Biochemist: The target is a DUF3788 family protein from Lachnospiraceae.

Target sequence: MAKSIYLEKAMLSDELTLAVEVSGYKQQWDEIIRYLAETYVDFSQEWKYYGKAWGWTLMLKSKSKTLCYITPAQEYFQVSVIFNDKGRALAAAYDLPETVLQAVEASKSNPKNIPYDFDIRTNTDTDIAKRLIEIRSKT

Starting binder: GLKEELIETVKEDEELTDELKEILLEIVENGDANRPEEILKSVKKLMEKVEDDEDKVDALAVVYSLFQTVIKEHQ

Structural biologist: The structures and every effect on binding come from computer predictions, and none is measured.

Biochemist: What do S65F, L66V and V70L do together in the binder's helix 4?

Structural biologist: This mutant is predicted to bind more weakly, so the starting design remains the baseline. Binder S65 hydrogen-bonds to the target's M1 backbone and rests against its P115, whereas phenylalanine only touches M1. The smaller V66 keeps target W54 but loses M1 and Y50, and L70 trades W54 for A53. Any of these could contribute.

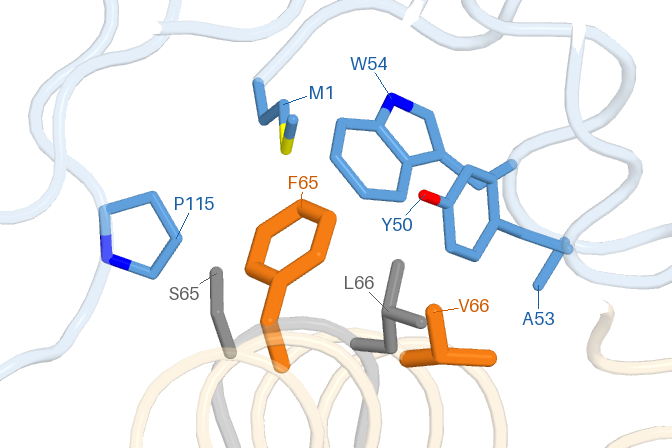
S65F and L66V near target M1, Y50, W54 and P115, with old side chains gray, new ones orange and target residues blue. These views use one predicted model apiece and draw its polar contacts as dashes; the description keeps to bonds found in a majority of the models.

Biochemist: What about E14L, in the loop after helix 1?

Structural biologist: It is predicted to bind much more weakly and is dropped. The glutamate forms a salt bridge with target K48, which leucine only grazes. Although the edit removes a like charge near target E46, a hydrophobic side chain seems ill suited to this charged patch.

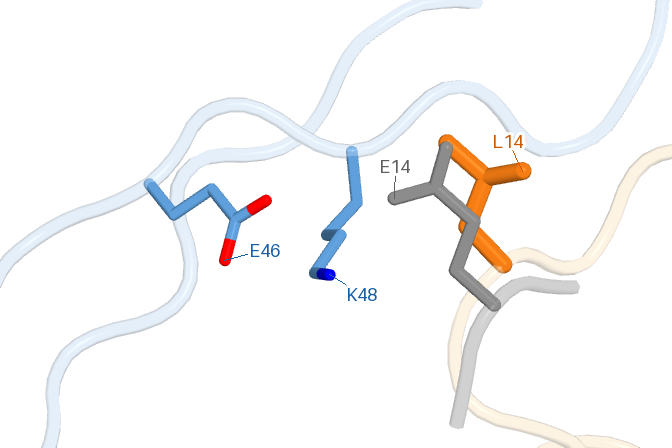
E14L beside target E46 and K48.

Biochemist: And K44F, in helix 3?

Structural biologist: Predicted binding hardly changes, and the baseline stays. Lysine lies against target N110 and P111, phenylalanine against P111 alone. Aromatic rings can stack well on proline, but no advantage emerges here.

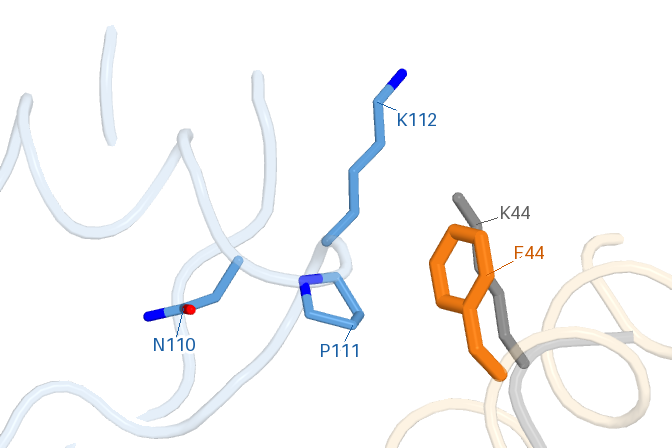
K44F with target N110, P111 and K112.

Biochemist: How does L66K fare?

Structural biologist: It is predicted to bind more tightly and becomes the baseline. Leucine touches target M1, Y50 and W54, while lysine keeps only W54. Meanwhile binder T9 gains a hydrogen bond to W54 and binder E15 settles against target Y50, as binder E8 leaves target G51 and K52. Lysine can lay its carbon chain along a ring with its charge in water, though the benefit may come from the rearrangement around it.

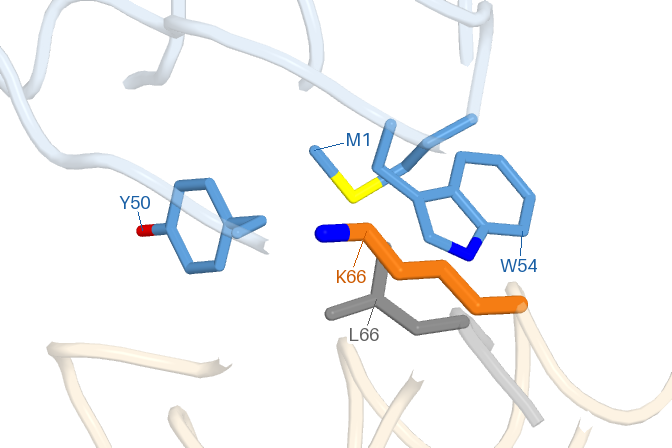
L66K among target M1, Y50 and W54.

Biochemist: Suppose we combine E15M, D58N and K66A.

Structural biologist: That mutant is predicted to bind far more weakly and is discarded. In the baseline, binder E15 hydrogen-bonds to target Y50 and Y69, binder D58 pairs with target R136, and binder K66 leans on target W54. The mutant has no reliably modelled placement, so I can neither describe new contacts nor single out an edit.

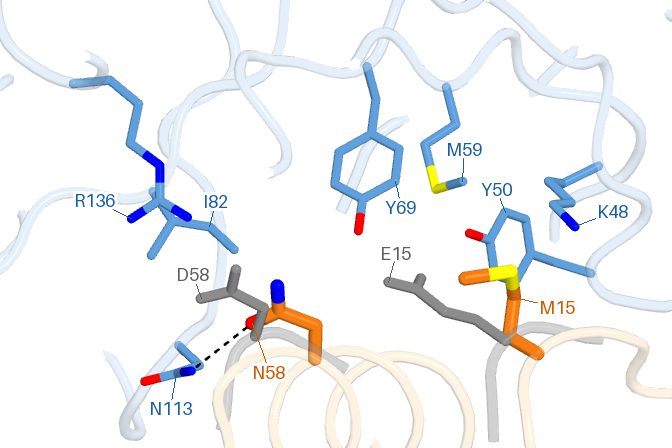
E15M and D58N with target Y50, Y69, I82 and R136.

Biochemist: What happens with T9I, in helix 1?

Structural biologist: Weaker binding is predicted, so threonine stays. It both touches and hydrogen-bonds to target W54, while isoleucine merely brushes target Y50. Both side chains are beta-branched, which points to the missing hydroxyl as a likely cause.

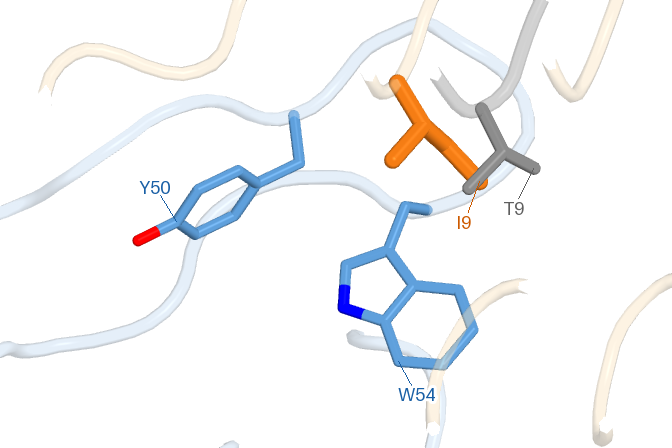
T9I near target Y50 and W54.

Biochemist: And D58M, in helix 4?

Structural biologist: It is predicted to bind more weakly and isn't kept. Aspartate sits against target I82 and forms a salt bridge with R136. Methionine keeps I82 and reaches target Y69 and N113, but that extra packing apparently cannot replace the charge pair. Binder E15 also loses its hydrogen bond to target Y50.

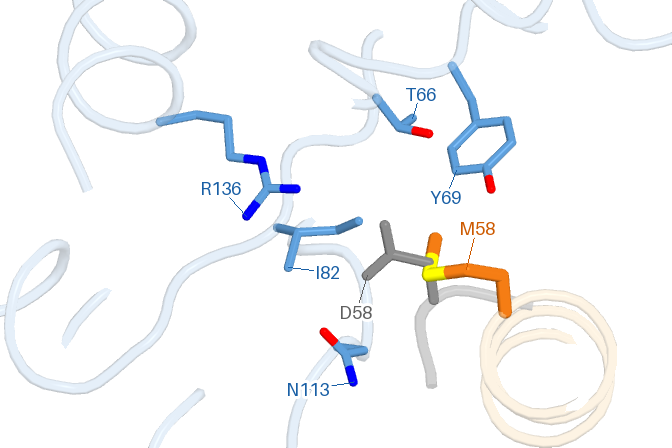
D58M with target Y69, I82, N113 and R136.

Biochemist: What does shortening the loop glutamate with E14D do?

Structural biologist: The prediction is tighter binding, making this the baseline. Glutamate by now lies against target Y49, whereas aspartate just skims K48, so its own contacts don't explain the gain. The shorter acid may let its neighbors settle, since binder E12 now meets target Y50 and binder E15 meets target M59.

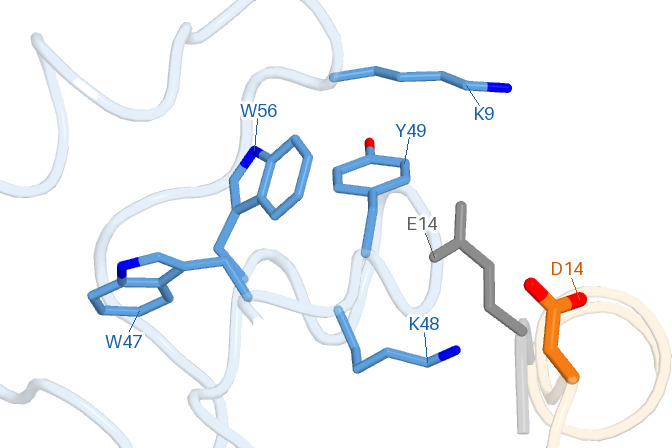
E14D near target K9, K48 and Y49.

Biochemist: How about E73A, near the binder's C-terminus?

Structural biologist: Binding is predicted to be about the same, and we keep the baseline. Alanine gives up a salt bridge with target K3 and has no lasting contact of its own. That pair may be worth little, or be offset by binder D14 gaining a backbone hydrogen bond with target Y49.

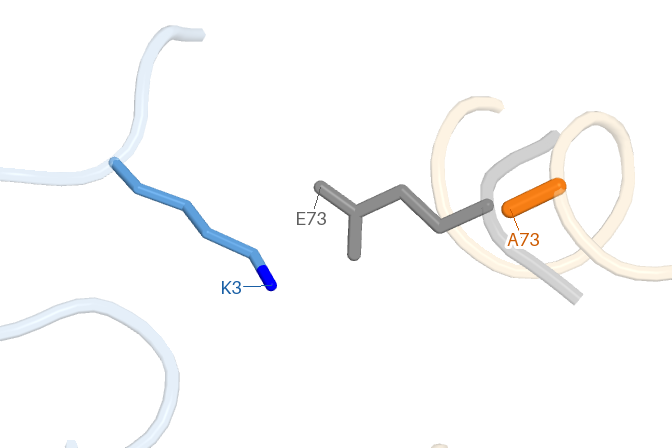
E73A beside target K3.

Biochemist: What if we lengthen an acid, with D58E?

Structural biologist: This mutant is predicted to bind much more weakly, so aspartate stays. Glutamate retains target I82 and the R136 salt bridge, but hydrogen-bonds to target T66 instead of N113. Binder E15 also loses its hydrogen bond to target Y50. Charge alone seems insufficient, and the extra methylene may shift how the binder sits.

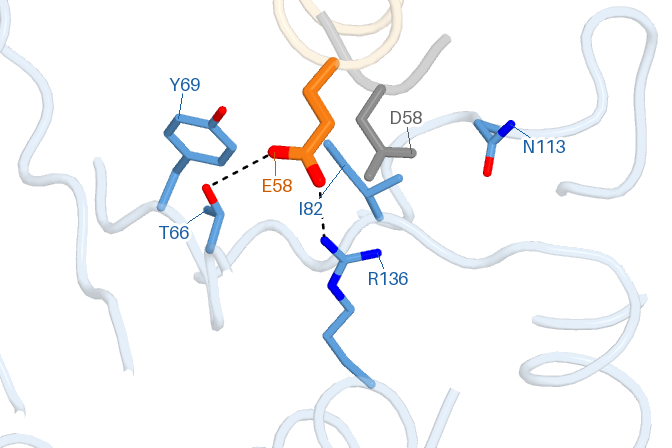
D58E among target T66, I82, N113 and R136.

Biochemist: What does T9I do now that the baseline carries D14?

Structural biologist: Here it is predicted to bind far more weakly, and it is set aside. Threonine's hydrogen bond to target W54 disappears, and isoleucine makes only glancing contact with W54 and Y50. That strengthens the case for a polar partner beside the tryptophan, whose ring NH can donate a hydrogen bond.

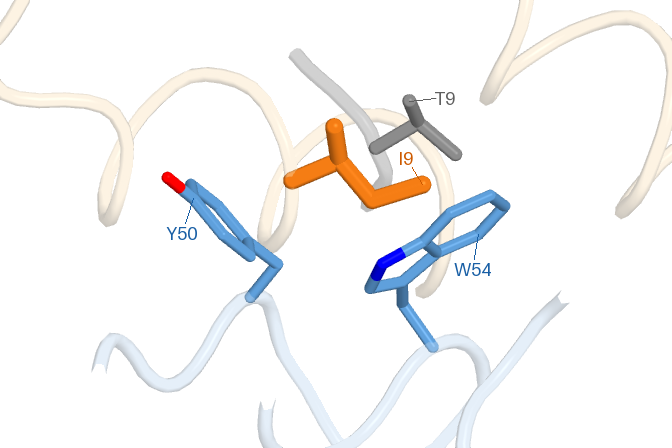
T9I with target Y50 and W54.

Biochemist: And K44Q?

Structural biologist: Predicted binding is essentially level, leaving the baseline in place. Lysine touches target P111, and glutamine touches both P111 and N110. With phenylalanine tolerated too, this position seems to need no positive charge.

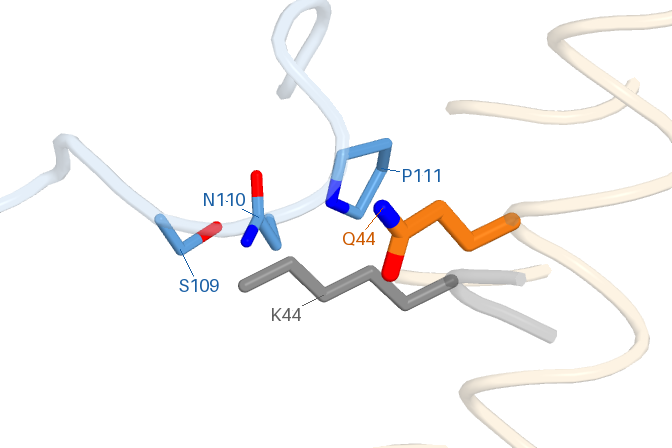
K44Q near target S109, N110 and P111.

Biochemist: Does reversing a charge in helix 2 with E22K matter?

Structural biologist: No real change in binding is predicted, so it isn't adopted. Neither side chain holds a contact with the target, which probably explains the indifference.

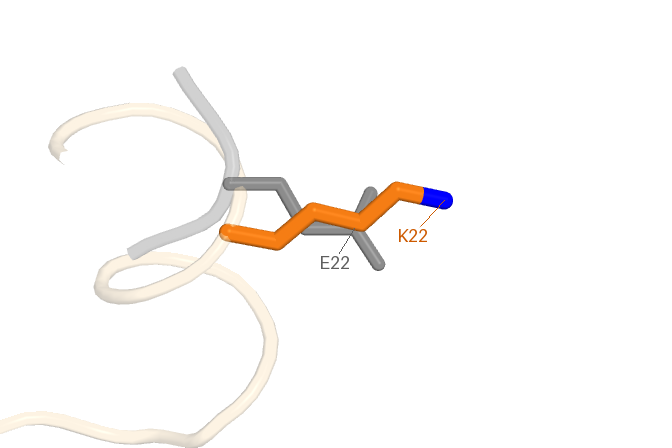
E22K, with no target residue close enough to draw.

Biochemist: What comes of T9N, M47Q and E54N together?

Structural biologist: The mutant is predicted to bind more tightly, and all three edits enter the baseline. Binder N9 preserves the hydrogen bond to target W54. Methionine at 47 packs against target P111 and N113, while glutamine lets go of P111 and uses its amide to hydrogen-bond to the N113 backbone. Binder E54 scarcely reaches target T139, and N54 has no persistent contact. The new backbone bond is a plausible contributor, but no edit is tested alone.

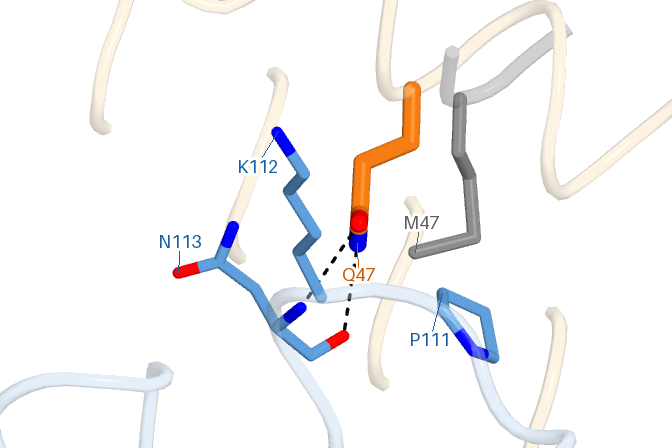
M47Q against target P111, K112 and N113.

Biochemist: How about D14W, E15A and V62M?

Structural biologist: Together they are predicted to bind more weakly and are left behind. Binder W14 keeps the backbone bond with target Y49 and adds contact with target K9. Binder M62 extends valine's contacts with target M1 and Y69 to I82 and P115. Binder A15, however, cannot make glutamate's hydrogen bonds to target Y50 and Y69. That loss may outweigh the added packing, though the edits can't be separated.

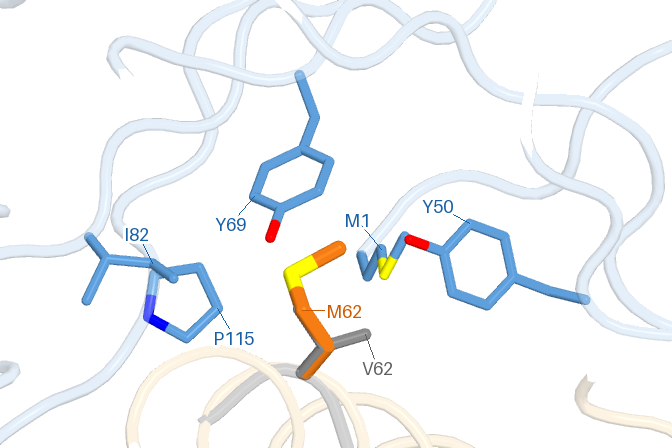
V62M among target M1, Y69, I82 and P115.

Biochemist: And V62E on its own?

Structural biologist: Much weaker binding is predicted, so valine stays. Glutamate still touches target M1 and Y69 and adds P115, but this likely buries a charge in largely nonpolar surroundings without a partner. Binder Q47 also loses its hold on target N113.

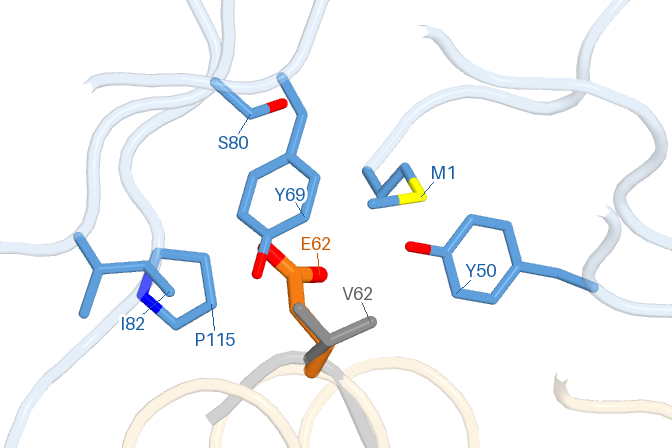
V62E with target M1, Y69, I82 and P115.

Biochemist: What about E8N, E12I and D14E?

Structural biologist: This mutant is predicted to bind far more weakly, and the baseline stands. Binder E8 hardly touches target K52, and asparagine makes no steady contact. Binder I12 lies against target Y50 and G51 but lacks glutamate's hydrogen bond to the K52 backbone. Binder E14 keeps the backbone pairing with target Y49 and adds a hydrogen bond there, yet it reverses an edit that helped earlier. That reversal and the lost K52 bond are both suspects.

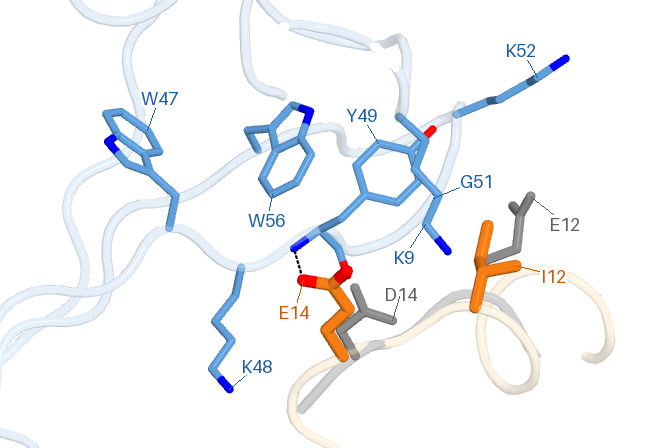
D14E and E12I near target K48, Y49, G51 and K52.

Biochemist: What does D55S do, in helix 4?

Structural biologist: It is predicted to bind about as tightly as the baseline, which we retain. Aspartate only grazes target K61 and S64, so serine seems to lose little by not engaging them.

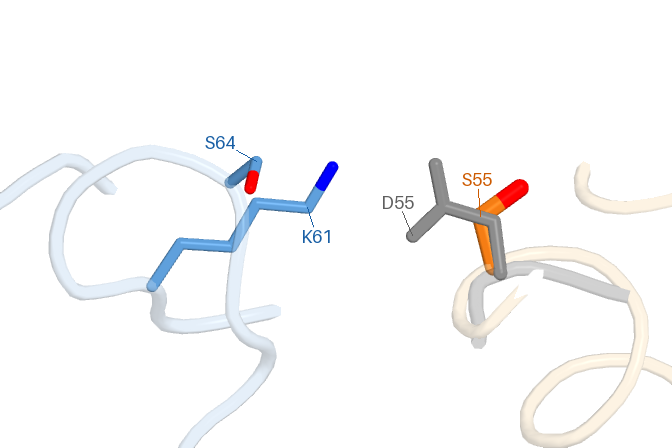
D55S near target K61 and S64.

Biochemist: And D58V?

Structural biologist: Binding is predicted to be far weaker, so it isn't taken up. Valine keeps the contact with target I82 but cannot pair with R136, and binder Q68 loses a hydrogen bond to target N110. Given the methionine and glutamate results, the site appears to need both aspartate's charge and its short reach.

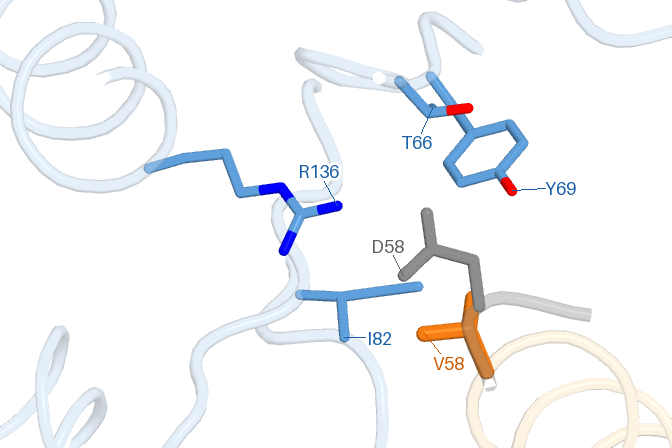
D58V with target T66, Y69, I82 and R136.

Biochemist: Which design comes out best overall?

Structural biologist: The one carrying T9N, E14D, M47Q, E54N and L66K. It is predicted to bind much more tightly than the start, with a confidently modelled interface.

Final binder: GLKEELIENVKEDDELTDELKEILLEIVENGDANRPEEILKSVKKLQEKVEDDNDKVDALAVVYSKFQTVIKEHQ

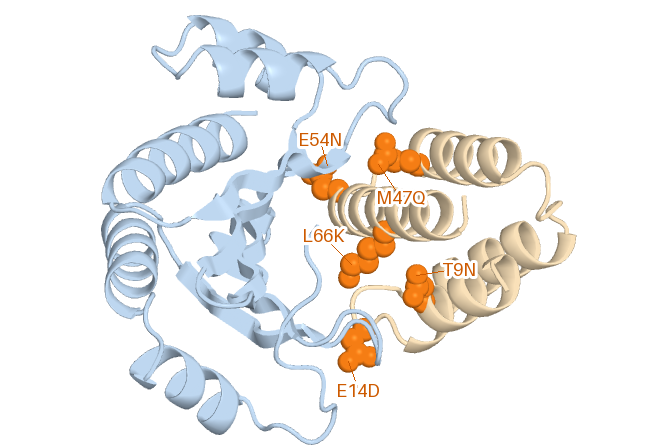
The whole final complex, with the target pale blue, the binder pale orange and side chains that differ from the start as orange spheres.

Biochemist: So what does this target want from a binder?

Structural biologist: The predictions favor well-placed polar groups around a modest nonpolar patch. In helix 4, that means aspartate at binder 58 facing target R136, and an uncharged side chain such as valine at 62 against target M1 and Y69. Lysine is preferred to leucine at binder 66, beside target Y50 and W54.

In helix 1 and the following loop, they favor a small hydrogen-bonding residue, threonine or asparagine, at binder 9 for target W54, and aspartate at binder 14 alongside target Y49. Other supports are less certain, because they change only in combinations: binder E12, Q47 and S65 bond to the target backbone at K52, N113 and M1 respectively, and binder E15 bonds to target Y50 and Y69.

Binder positions 22, 44, 55 and 73 tolerate the edits tried. What the predictions argue against is a hydrophobic replacement at binder 9, 14 or 58, a longer acid at 58, or a negative charge at 62.